Side-chain substitutions in a minibinder against an assimilatory sulfite reductase

The surface covered by this binder was made almost entirely of loops, with aromatic and aliphatic side chains lying among cysteines and charged residues. It belonged to the assimilatory-type sulfite reductase of Nitratidesulfovibrio vulgaris.

The target sequence: MSDEPKGAILQRDKLTYAIVPRTPCGLLTPDVLDAVSRVCRKYEVPIIKITSGQRLALVGMKKEAVEPMWEELRLDVGRAVELCVHYVQACPGTAVCRFGLQDSLGIGVAIEEEYVGHDFPAKVKFGISGCPFCCGESYLRDVGLVGTKKGWTLIVGGNSGGHPRIGDVLAEELSTDEAKGLIRKFMEFYRDNSGKRLRVSKFVEKTGIEAIRQAVLG

The starting minibinder, 93 residues long: GSKMEKLFEKLLDILANNDFLKNPMLVLNKLEEALDEFLKEVDEDTPPADIALAKSFKKDVKKIKKIKDEPEAKIQMNYFMKKMAHDYEYGSQ

Structure prediction before any mutation:
Amino acid sequence: MSDEPKGAILQRDKLTYAIVPRTPCGLLTPDVLDAVSRVCRKYEVPIIKITSGQRLALVGMKKEAVEPMWEELRLDVGRAVELCVHYVQACPGTAVCRFGLQDSLGIGVAIEEEYVGHDFPAKVKFGISGCPFCCGESYLRDVGLVGTKKGWTLIVGGNSGGHPRIGDVLAEELSTDEAKGLIRKFMEFYRDNSGKRLRVSKFVEKTGIEAIRQAVLG
Amino acid sequence: GSKMEKLFEKLLDILANNDFLKNPMLVLNKLEEALDEFLKEVDEDTPPADIALAKSFKKDVKKIKKIKDEPEAKIQMNYFMKKMAHDYEYGSQ
Repeated sequence: MSDEPKGAILQRDKLTYAIVPRTPCGLLTPDVLDAVSRVCRKYEVPIIKITSGQRLALVGMKKEAVEPMWEELRLDVGRAVELCVHYVQACPGTAVCRFGLQDSLGIGVAIEEEYVGHDFPAKVKFGISGCPFCCGESYLRDVGLVGTKKGWTLIVGGNSGGHPRIGDVLAEELSTDEAKGLIRKFMEFYRDNSGKRLRVSKFVEKTGIEAIRQAVLG
Repeated sequence: GSKMEKLFEKLLDILANNDFLKNPMLVLNKLEEALDEFLKEVDEDTPPADIALAKSFKKDVKKIKKIKDEPEAKIQMNYFMKKMAHDYEYGSQ
């Protein structure tokens, strides 16, 4: 029973699977939509669900359909259950939003691409908001960015799960390059100093934001 | 722009210029004041949906102000900030 299909999640009926293709920041193209529609029709997939992580879950295929579906979709396999960055949730930002102050989609795609294939002590969820309305739920994600007129505010240690926690501000008024660089330093610090399976929110709570600032900002 | 656009520009300014983590009640009071000002200035040209939306936001602000646990209040403020933007983009028209 160790031959589970790659990138597939056994459903509660113990008979069917779900797959979650990689769709950075929830961005979709017509080609992706055509592929999903065509493949899901062919394999009679009963459910296509937009998830809270801004991804598409294709749900209800049989085990033997999983591998052919991956080949025909020609989309990257999403790492939906591993100890890694699970998703980067980003609002549209300056690309289309009338309230956008920073390019949340641009920085979100860059962050998602940087952490593909990297392992961490626990799953990590990013929330990126192009303005203070905070549509990316940046205070309630493991790592959050909020755009302002003066740059990015970086927040760490939020959690929206069963034990919700509002994150702590690590730094403010960051340029896009400064925000990416500081995220990298924080993620390395988390990886190097956290216990196994300790979420960022618990790590920040135990370590304390001021100690983290001293370690990461110098 | 419209009265509703001006309201949202003011709401954004309040959120951008005030730290809800340091002083959540100040932010809530400023949000409520902006909503009250909008509601006082409605006229025949103000869409009924915009009036209903502003009243809904005022009700949400009042509910959050009653939360005694400050960390919980801040969490609800974060959800409310997202709700305001979402409902305006999809619910005001």

The binder met the target through its first and fourth helices and a loop. All structures and binding outcomes here were computed rather than measured. Each candidate was made from the running best, initially the starting design, and compared with it.

The first candidate was Lys82Leu, in helix 4. The binder's Lys82 lay against target Cys135, formed a salt bridge with Glu137, and shared a backbone hydrogen bond with Phe133. With leucine, the binder was predicted to hold the target less firmly. No reliable bound structure emerged, so the loss of the charge pair was only a plausible cause.

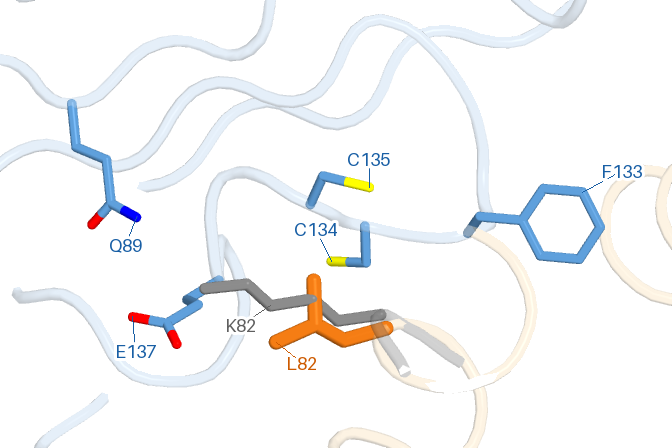
Lys82Leu near target Phe133, Cys135 and Glu137, with the old side chain gray, the new one orange and target residues blue. These views use one predicted model apiece and draw its polar contacts as dashes; only those that persist from model to model count as bonds in the text.

Glu9Tyr/Leu12Gln changed helix 1, where Glu9 had no lasting contact and Leu12 touched target Phe99, Cys131, Pro132 and Phe133. The computed effect was favorable for binding, and this became the running best. Tyr9 rested on target Phe99 and hydrogen-bonded to the backbone of Arg98. Gln12 bonded to the backbone of target Phe99 and touched Leu101 and Phe133. Engaging this loop more fully probably helped, though neither substitution could be credited alone.

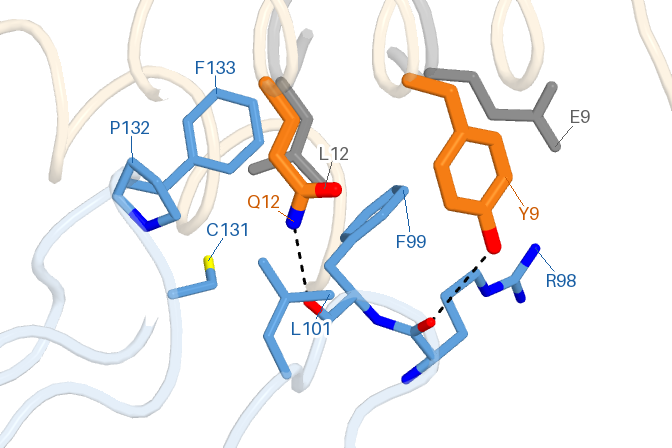
Glu9Tyr/Leu12Gln with target Arg98, Phe99, Leu101 and Phe133.

Ala16Lys replaced a helix 1 alanine that only grazed target Pro132. Next to the running best, this variant was predicted to bind far worse. It could not be placed on the target with confidence, but repulsion from the target's nearby Lys149 was a reasonable guess.

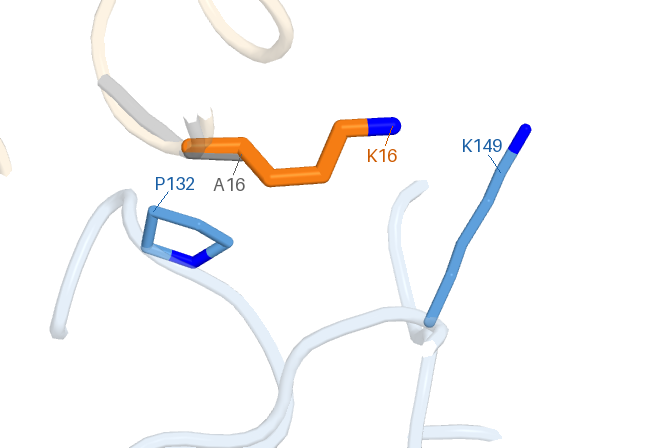
Ala16Lys with target Pro132 and Lys149.

Lys82Tyr returned to the lysine paired with target Glu137. Binding was expected to be slightly weaker than the running best's. Tyrosine kept the backbone bond to target Phe133 and the contact with Cys135, but lost Glu137. New contacts elsewhere, including a salt bridge from binder Asp13 to target Lys149, may have softened that loss.

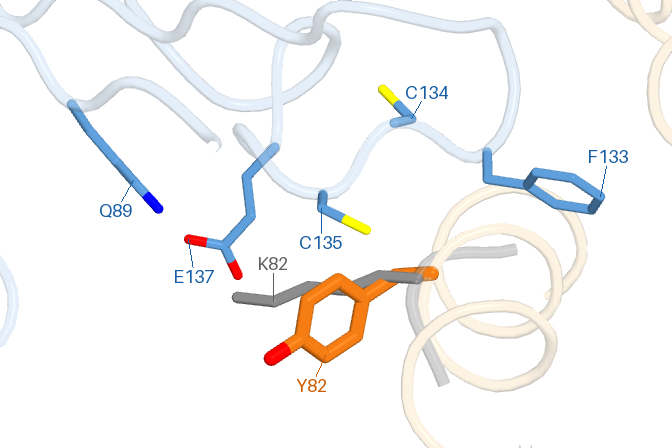
Lys82Tyr with target Phe133, Cys135 and Glu137.

Gln12Leu/Met84Phe replaced both the glutamine bonded to target Phe99 and a helix 4 methionine lying against target Phe133. With this pair, the modelled binder held the target far less firmly. There was no dependable structure to suggest which substitution was responsible.

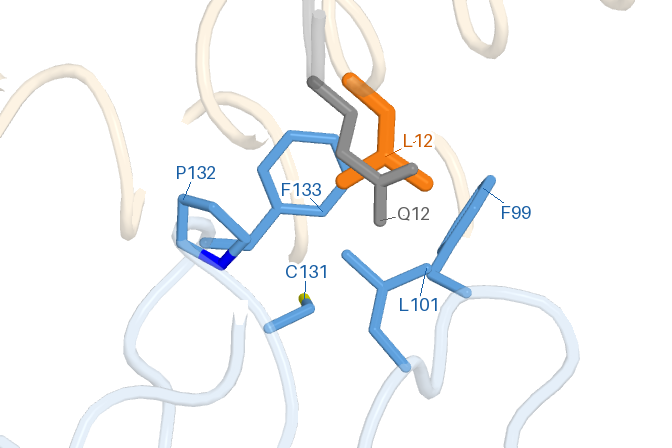
Gln12Leu with target Phe99, Leu101, Pro132 and Phe133.

Met84Phe then came alone, changing just that neighbor of target Phe133. The predicted effect was strongly unfavorable. The new ring still touched Phe133, but the binder's Phe20 and Leu21 lost target Tyr139, among other shifts. A rigid ring in place of flexible methionine may have altered how the whole binder sat, which could also account for the preceding result.

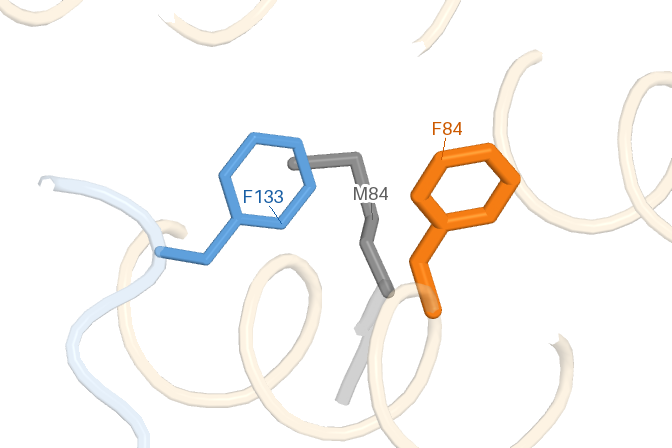
Met84Phe with target Phe133.

Leu21Asn changed a binder loop residue that leaned on target Tyr139 and Ile166. This variant was predicted to bind about as well as the running best, and was not kept. Asparagine only brushed those residues and Gly167. Gains elsewhere may have compensated, or a large hydrophobic side chain was unnecessary here.

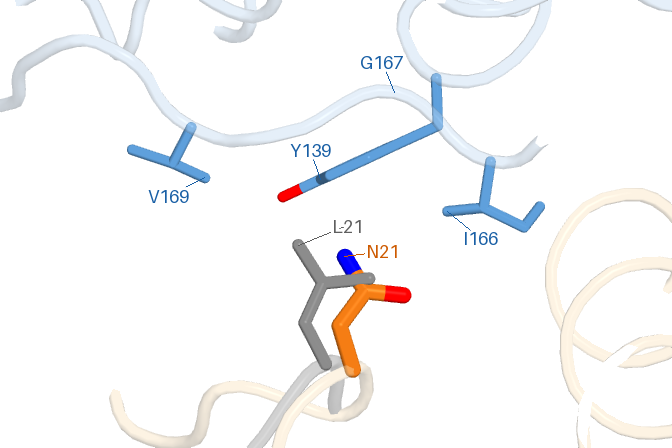
Leu21Asn with target Tyr139, Ile166 and Gly167.

Ala16Leu/Leu21Val enlarged the alanine near target Pro132 and shortened the leucine on target Tyr139 and Ile166. Binding was expected to be stronger, and both were carried forward. Val21 kept the same partners, Leu16 reached target Leu101, Pro132, Thr148 and Lys149, and binder Asp13 paired with that lysine. Filling the space around position 16 seemed the likelier benefit, although it was not tested separately.

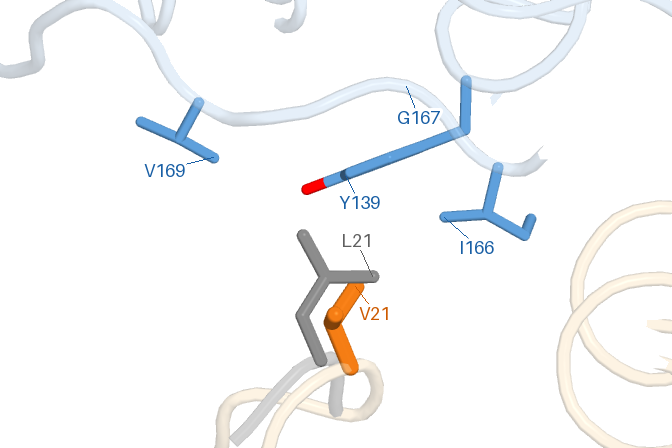
Leu21Val with target Tyr139, Ile166 and Val169.

Phe8Met removed a helix 1 ring that sat against target Phe99 and Phe133. With methionine, the binder was predicted to grip more firmly, making this the running best. Met8 touched the same rings, and binder Asn78 regained a contact with target Tyr139. Perhaps a flexible chain fitted more easily, though the local contacts did not explain the gain.

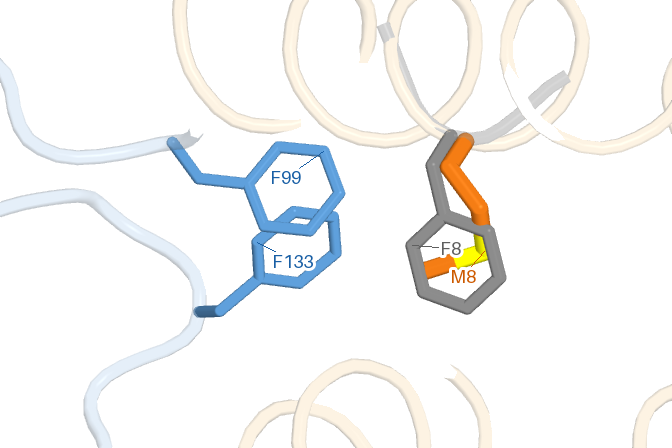
Phe8Met with target Phe99 and Phe133.

Leu16Glu put a negative charge where leucine met target Leu101, Pro132, Thr148 and Lys149. The computed effect was roughly neutral, so leucine stayed. Glutamate lost Leu101, kept the others and hydrogen-bonded to the backbone of Lys149. Its tolerance fitted the idea that lysine's trouble at this position had been its positive charge.

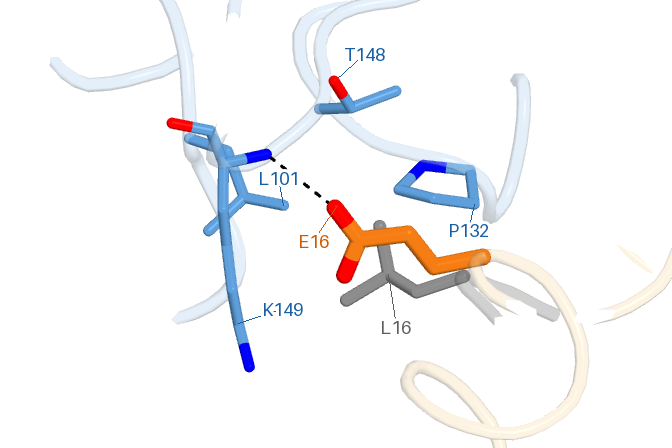
Leu16Glu with target Leu101, Pro132, Thr148 and Lys149.

Tyr9Phe/Gln76Leu removed the hydroxyl bonded to target Arg98 and changed a helix 4 residue with no persistent target contact. The variant was predicted to bind about equally well and was set aside. Phe9 still lay on target Phe99, while Leu76 stayed unengaged. The ring may have mattered more than the hydroxyl, although a hydrogen bond gained between binder Tyr88 and target Arg98 could have masked a cost.

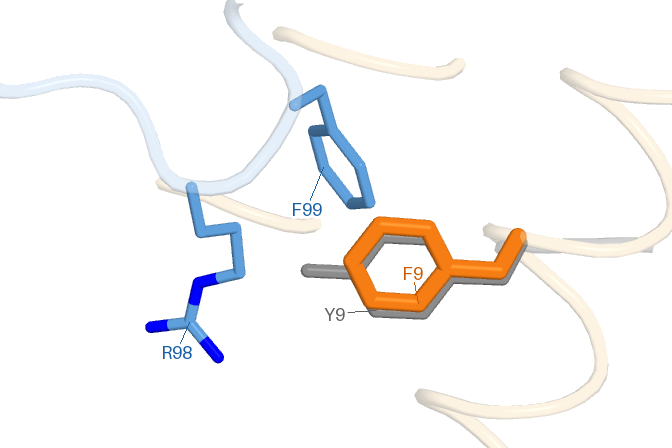
Tyr9Phe with target Arg98 and Phe99.

Gln12Leu, now alone, replaced the glutamine that bonded to target Phe99 and touched Phe133. Expected binding was on par with the running best's, and glutamine remained. Leucine nestled against target Phe99, Cys131, Pro132 and Phe133, apparently trading a hydrogen bond for comparable nonpolar contact. This pointed toward Tyr9 as the source of the earlier paired gain, though the surrounding sequence had since changed.

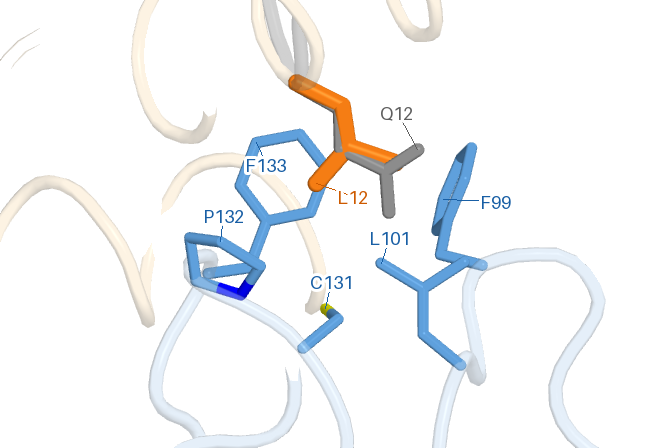
Gln12Leu with target Phe99, Cys131, Pro132 and Phe133.

Glu89Leu, late in helix 4, took away a salt bridge to target Arg98. With leucine, the modelled binder held the target more firmly, and the substitution was kept. Leu89 touched both Arg98 and Phe99 of the target, while binder Tyr88 let go of Arg98. Covering nonpolar surface was probably worth more here than a charge pair competing with water.

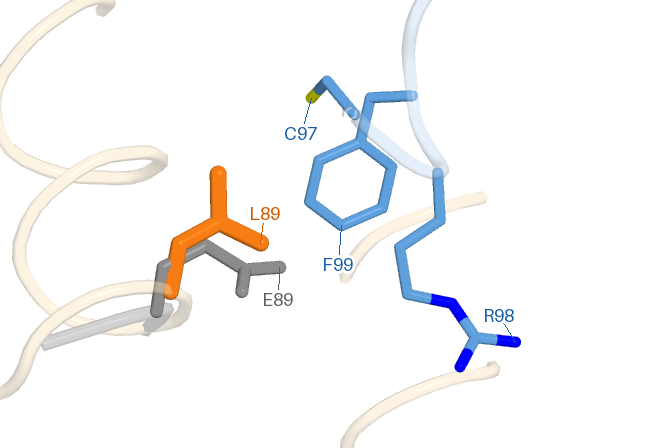
Glu89Leu with target Cys97, Arg98 and Phe99.

Lys74Leu/Tyr88Trp altered helix 4 residues that touched target Ile166 and Phe99, respectively. The predicted effect was about neutral, and the pair was not adopted. Both contacts persisted and Trp88 also reached target Arg98, but the binder's Phe20 and Val21 lost Ile166. The gains and losses may have cancelled.

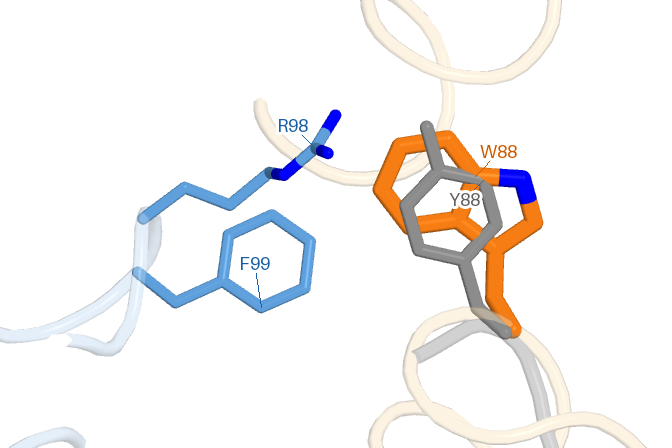
Tyr88Trp with target Arg98 and Phe99.

The best design overall carried Phe8Met/Glu9Tyr/Leu12Gln/Ala16Leu/Leu21Val/Glu89Leu and was predicted to bind far better than the start, with a confidently modelled interface.

Its sequence: GSKMEKLMYKLQDILLNNDFVKNPMLVLNKLEEALDEFLKEVDEDTPPADIALAKSFKKDVKKIKKIKDEPEAKIQMNYFMKKMAHDYLYGSQ

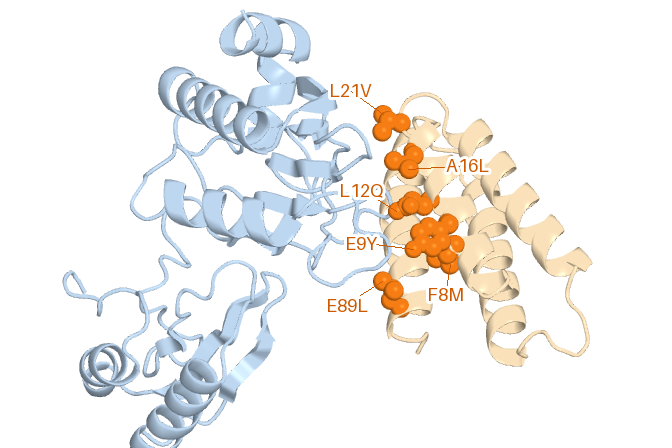
The final complex, with the target pale blue, the binder pale orange and side chains that differ from the start as orange spheres.

Taken together, the predictions favored a binder that enclosed the target's Phe99 and Phe133 with mostly nonpolar side chains. On the binder, that meant methionine over phenylalanine at 8 and 84, probably an aromatic ring at 9, glutamine or leucine at 12, and leucine over glutamate at 89. They also favored leucine or glutamate at 16, reaching toward target Thr148 and Lys149, and lysine at 82, opposite target Glu137. The binder's loop covered target Tyr139 and Ile166, with some freedom at position 21. The changes to avoid, by these predictions, were a positive charge at 16, a bulky ring at 84 and the loss of the lysine at 82.